The binder covers a patch of the UPF0301 protein CMQ29_08780, from Gammaproteobacteria, where acidic loops border hydrophobic side chains from neighbouring helices and strands. It is a 70-residue minibinder that meets this surface with its second and third helices.

Target sequence: MSEAADQDSFRNQFLIALPVLKEDYFRKTVCLLADHNDKGAFGLVINKPLDMELEDLFPEHEFRLRCPIMEGGPVDNDRLFFLHDTEHEFKSTYQISTDLALTTSTDLVDSLVDGTGPQPLLAVLGYAGWDAGQLEREIAEDVWLLSPASTEVIFDIPFPQRPMVAASTMGVDLNLLASAGHG

Starting binder: HKLAPFGLTEGDVEYFVNILQDIEGDGPPSMDARVRSFMAVQSILKARGYSSEDVKKIYKELFLIWDARQ

All structures here are computed, and each change in binding is a model's prediction rather than a measurement. Swaps are always in the binder, and each variant is compared with the working design, the best one so far.

Does Phe63 to Leu improve or worsen binding to the target?

Result: It is predicted to worsen it. In helix 3, Phe63 lies against the target's Pro59 and Glu60, while leucine reaches only the proline. The binder's Met31 also loses some packing. The broad ring probably covers this loop better.

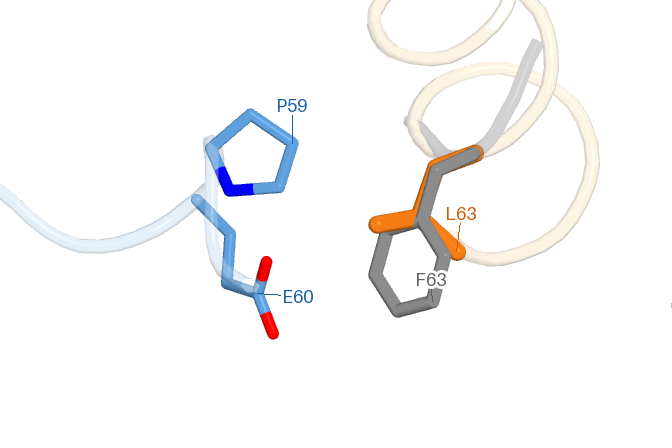
Phe63 to Leu beside the target's Pro59 and Glu60, with the old side chain gray, the new one orange and target residues blue. Each close-up shows one of several predicted models, with close polar atoms joined by dashes; the text goes by what most predictions agree on, which may be fewer bonds.

Is Met31 to Gln affinity-enhancing, affinity-reducing or neutral?

Result: Affinity-reducing, by prediction. Met31, in helix 2, nestles among the target's Phe58, Leu80, Phe82, Thr106 and Val109. Glutamine hydrogen-bonds to the target's Thr104 backbone but keeps only Leu80 and Thr106 from that group. A polar amide seems a poor trade in so oily a pocket.

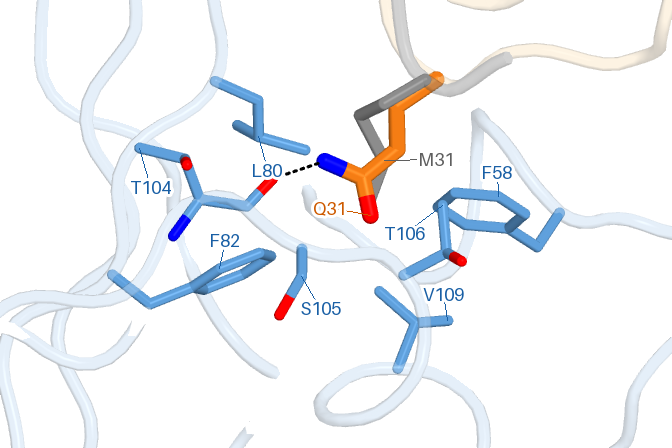
Met31 to Gln among target residues including Phe58, Leu80, Phe82 and Thr106.

Would Ser52 to His make the binder hold more tightly or more loosely?

Result: More tightly, in the model. This helix 3 position exchanges a hydrogen bond to the target's Asp51 for packing against it. The binder's Met39 gains contact with the target's Met52, and its Lys56 switches a salt bridge from Asp51 to the target's Glu53. The gain may lie in these shifts. His52 enters the working design.

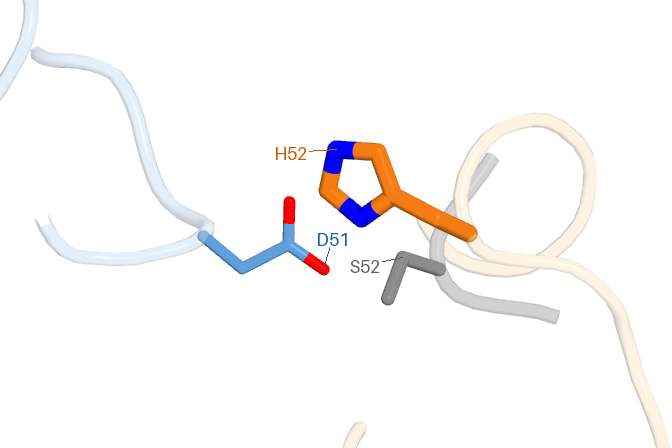
Ser52 to His beside the target's Asp51.

Do Arg34 to Ala, Lys56 to Glu and Tyr59 to Phe together affect binding?

Result: They seem to: predicted binding weakens greatly. In helix 2, Arg34 hydrogen-bonds to the target's Leu57 backbone, packs against Leu57 and Phe58, and pairs with Glu60; alanine hardly reaches the surface. In helix 3, Glu56 gives up salt bridges to the target's Glu53 and Asp56, gaining one to Arg66 but placing negative charge near Asp56. Phe59 keeps tyrosine's contact with the target's Pro59. The charge changes are plausible causes, though no swap is isolated.

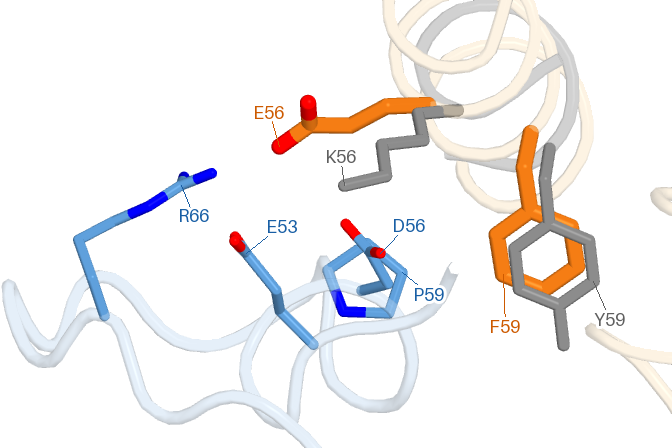
Lys56 to Glu and Tyr59 to Phe with the target's Glu53, Asp56, Pro59 and Arg66.

Does Lys56 to Leu help or harm binding?

Result: It is expected to harm it. Leucine still touches the target's Asp56 but cannot form salt bridges with it or Glu53. The binder's Arg36 also loses its pairing with the target's Asp78. Despite new contacts elsewhere, this acidic loop appears to prefer a positive partner.

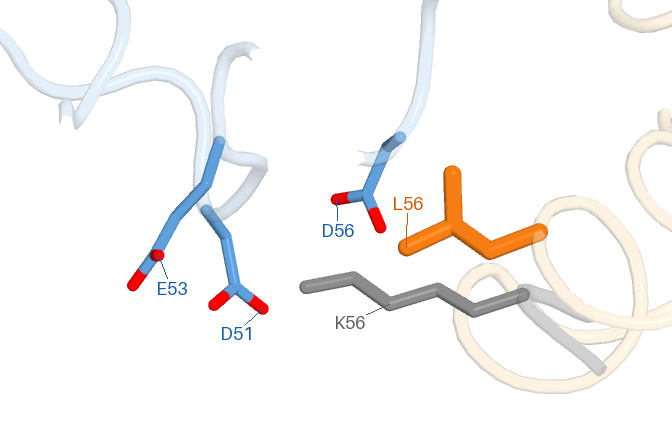
Lys56 to Leu near the target's Asp51, Glu53 and Asp56.

How would you classify the variant combining His52 to Ser, Leu64 to Lys and Ile65 to Glu?

Result: Predicted to be affinity-reducing. Serine restores the hydrogen bond to the target's Asp51. Further along helix 3, Lys64 loses leucine's packing on the target's Glu60, and position 65 makes no lasting contact before or after. The binder's Met39 also leaves the target's Met52. The loss cannot be assigned to one swap.

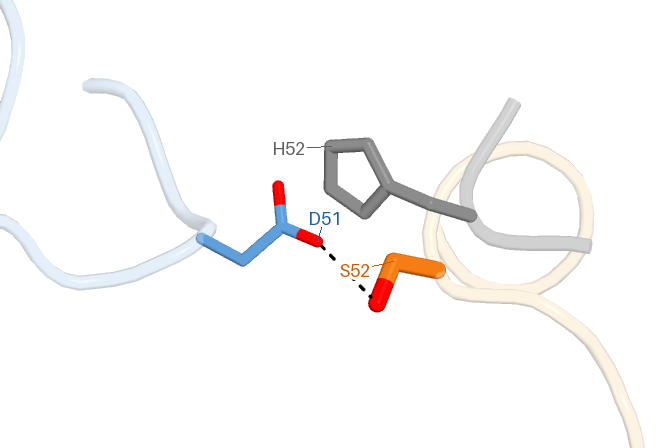
His52 to Ser beside the target's Asp51.

With Arg36, Phe38 and Met39 each swapped to Gln, is binding tighter or looser?

Result: Far looser, the model predicts. Along helix 2, Gln36 loses arginine's salt bridge to the target's Asp78. Phe38 rests on the target's Met52, Asp56 and Leu57, whereas Gln38 keeps only Leu57, and Gln39 merely grazes Met52. Removing charge and hydrophobic bulk together probably explains the drop.

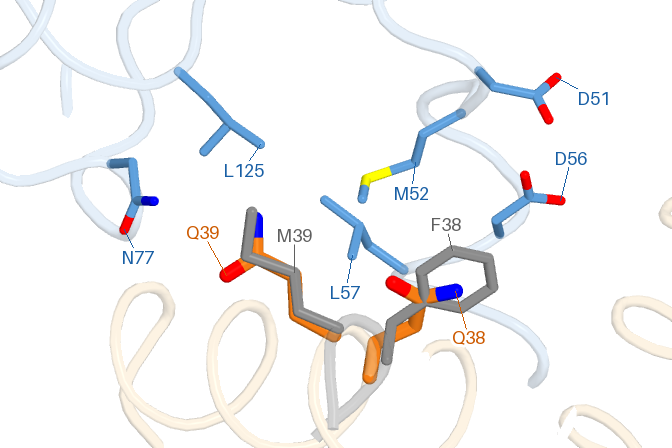
Phe38 to Gln and Met39 to Gln near target residues including Met52, Asp56 and Leu57.

Does Asp32 to Glu affect binding?

Result: It doesn't appear to in the prediction. Asp32, in helix 2, holds its negative charge close to the target's Asp78. Glutamate keeps the packing without that close approach of like charges, yet brings no clear benefit, so Asp32 stays.

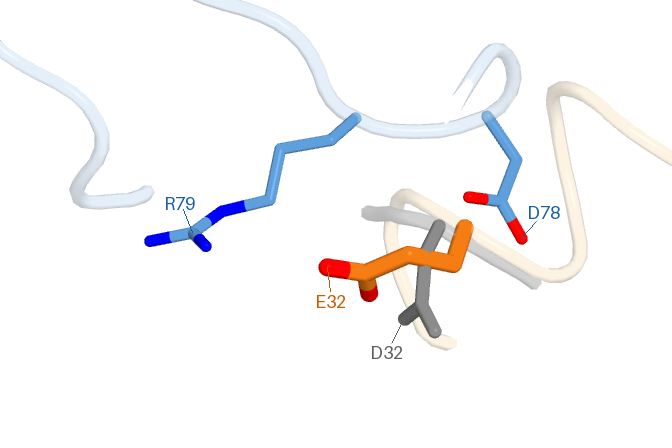
Asp32 to Glu beside the target's Asp78 and Arg79.

Is binding improved or worsened by Arg34 to Leu?

Result: Much worsened, as modelled. Leucine keeps contact with the target's Phe58 but loses Leu57, including the backbone hydrogen bond, and the salt bridge to Glu60. Arginine likely fits because its long stem packs while its charged tip reaches polar partners.

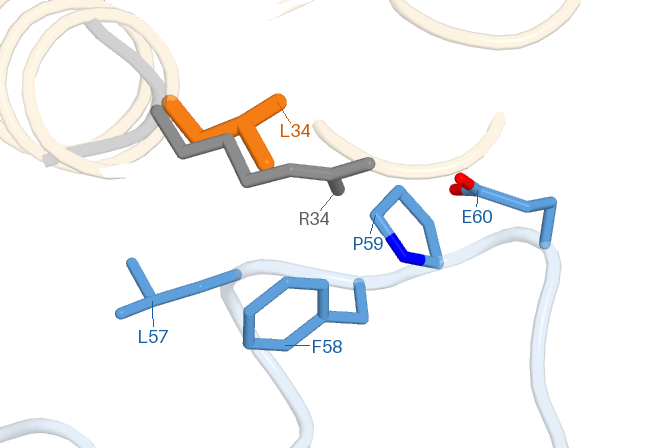
Arg34 to Leu against the target's Leu57, Phe58, Pro59 and Glu60.

Taken together, do Glu24 to Gln, Met39 to Arg and His52 to Ser enhance affinity, reduce it or leave it alone?

Result: They enhance predicted affinity. Position 24, in helix 1, has no stable target contact either way. Arg39 trades methionine's packing on the target's Met52 for packing on Asn77 and a hydrogen bond to its backbone. Ser52 hydrogen-bonds to the target's Asp51 again, and the binder's Lys56 returns from Glu53 to Asp51. Added positive charge may suit this acidic surface, but the credit belongs to the combination. All three swaps carry forward.

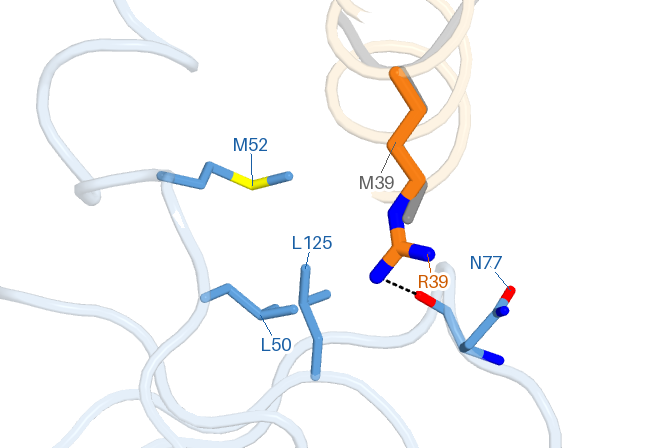
Met39 to Arg with the target's Leu50, Met52, Asn77 and Leu125.

Would the Leu64 to Ala variant bind more tightly or more loosely than the new working design?

Result: Neither; it is predicted to bind about as well. Leu64 now only brushes the target's Pro59 and Glu60, so shortening it probably sacrifices little. Leucine is retained.

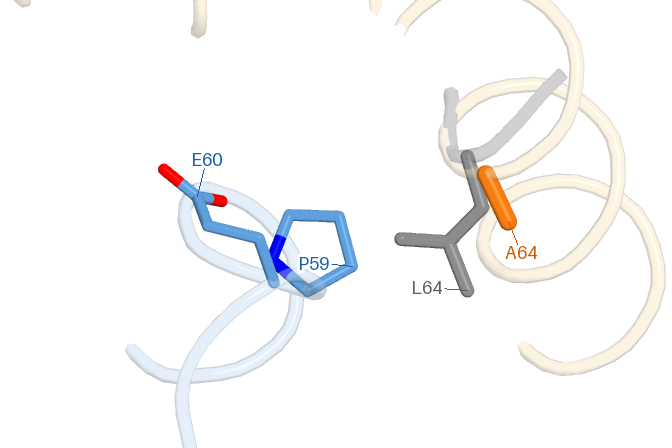
Leu64 to Ala near the target's Pro59 and Glu60.

Does Gln42 to His make a difference to binding?

Result: No clear difference is predicted. Gln42, in helix 2, hydrogen-bonds to the backbone of the target's Asp51. Histidine also bonds to that residue and packs against it, while the binder's Lys46 loses its salt bridge there. These changes may cancel, and Gln42 remains.

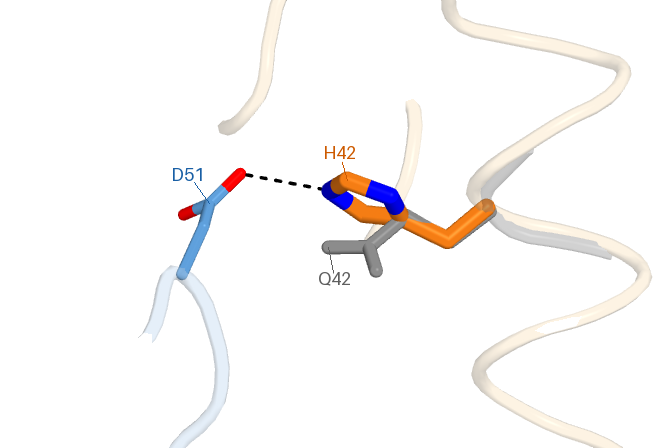
Gln42 to His beside the target's Asp51.

With Ser52 and Arg39 now in the binder, does Lys56 to Leu improve or worsen binding?

Result: It worsens computed binding sharply. Lysine here bridges the target's Asp51 and Asp56, and leucine keeps only the packing on Asp56. The binder's Gln42 loses its backbone hydrogen bond too. In both backgrounds, the charge seems to matter more than simple contact.

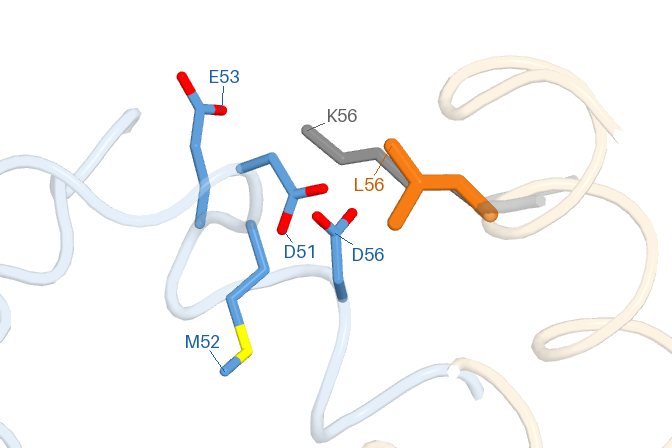
Lys56 to Leu with the target's Asp51, Met52, Glu53 and Asp56.

Should Arg34 to Met be classed as affinity-enhancing, affinity-reducing or neutral?

Result: Affinity-reducing, according to the model. Methionine is long and flexible but, like leucine, retains only the target's Phe58. A new salt bridge from the binder's Arg39 to the target's Asp78 apparently cannot make up for the lost bonds to Leu57 and Glu60.

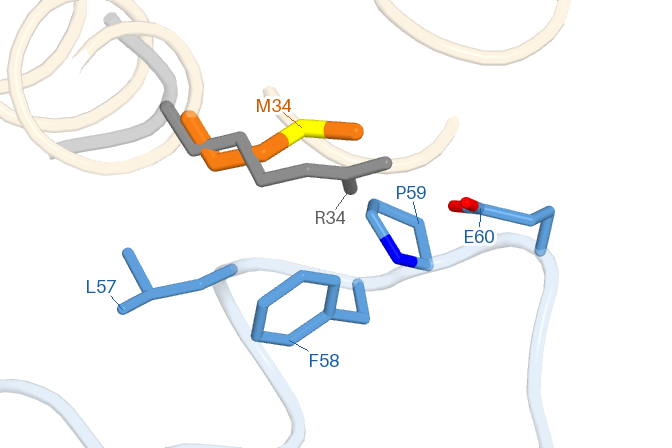
Arg34 to Met against the target's Leu57, Phe58, Pro59 and Glu60.

Does Asp32 to Tyr tighten or loosen the binder's hold?

Result: Neither; predicted binding is about the same. Tyrosine removes the like-charge pairing, spreads over the target's Asp76, Asp78 and Arg79, and hydrogen-bonds to Asp76. The binder's Arg39 also pairs with Asp78. The contacts do not explain why this brings no gain. Asp32 is kept.

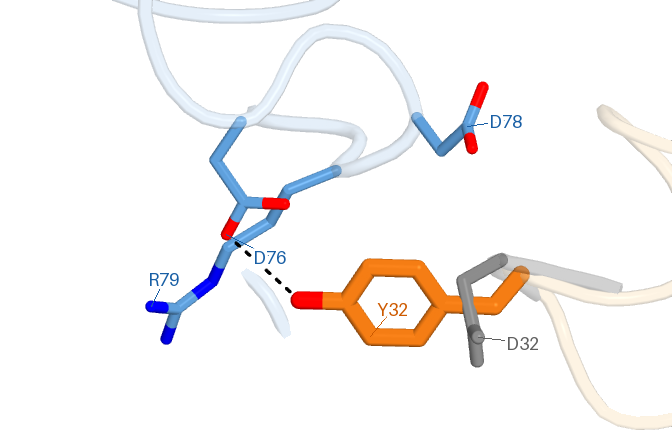
Asp32 to Tyr over the target's Asp76, Asp78 and Arg79.

Is binding affected by combining Val35 to Ala, Gln42 to Asn and Phe63 to Gly?

Result: It seems so: modelled binding weakens greatly. In helix 2, Ala35 still meets the target's Asp78 and Leu125 but loses Leu57, and the shorter Asn42 no longer reaches Asp51. Gly63 has no ring to lay over the target's Pro59 and Glu60. Each swap shrinks a contacting side chain, so they may share the cost.

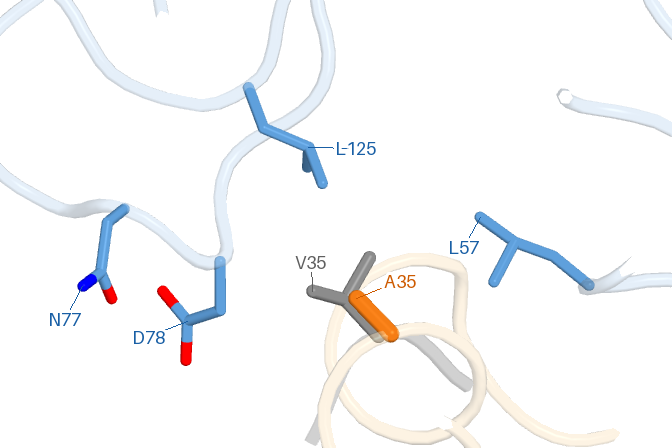
Val35 to Ala near the target's Leu57, Asn77, Asp78 and Leu125.

The best design overall comes from the variant combining Glu24 to Gln, Met39 to Arg and His52 to Ser. Because position 52 is serine again, it differs from the start only at Gln24 and Arg39. It is predicted to bind far better than the start, with a confidently modelled interface.

Final binder: HKLAPFGLTEGDVEYFVNILQDIQGDGPPSMDARVRSFRAVQSILKARGYSSEDVKKIYKELFLIWDARQ

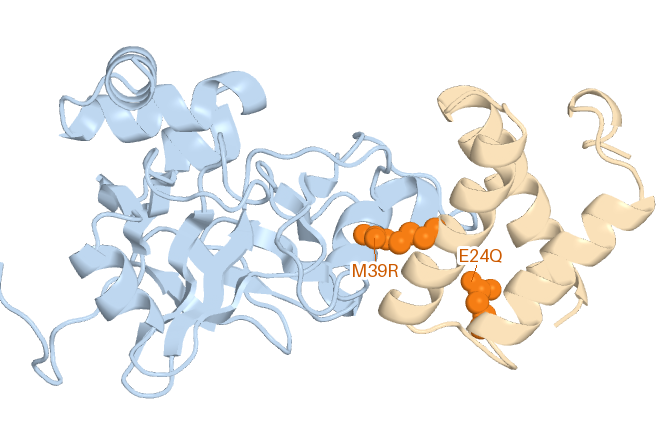
The whole final complex, with the target pale blue, the binder pale orange and side chains that differ from the start as orange spheres.

The predictions favor hydrophobic packing flanked by positive charge. The clearest preferences are Arg34, bonding to the target's Leu57 backbone and Glu60; Lys56, facing its acidic loop around Asp56; Met31, in the pocket by its Phe58 and Leu80; and Phe63, covering its Pro59 and Glu60. Evidence from combined swaps also supports hydrophobic Val35 and Phe38 near the target's Leu57, Arg36 at its Asp78 and Arg39 at its Asn77. The binder's positions 32, 42 and 64 tolerate the single swaps tried, and the choice of serine or histidine at 52 may depend on the rest of the design. To preserve predicted binding, avoid uncharged replacements at 34 and 56, a polar side chain at 31 and a smaller one at 63.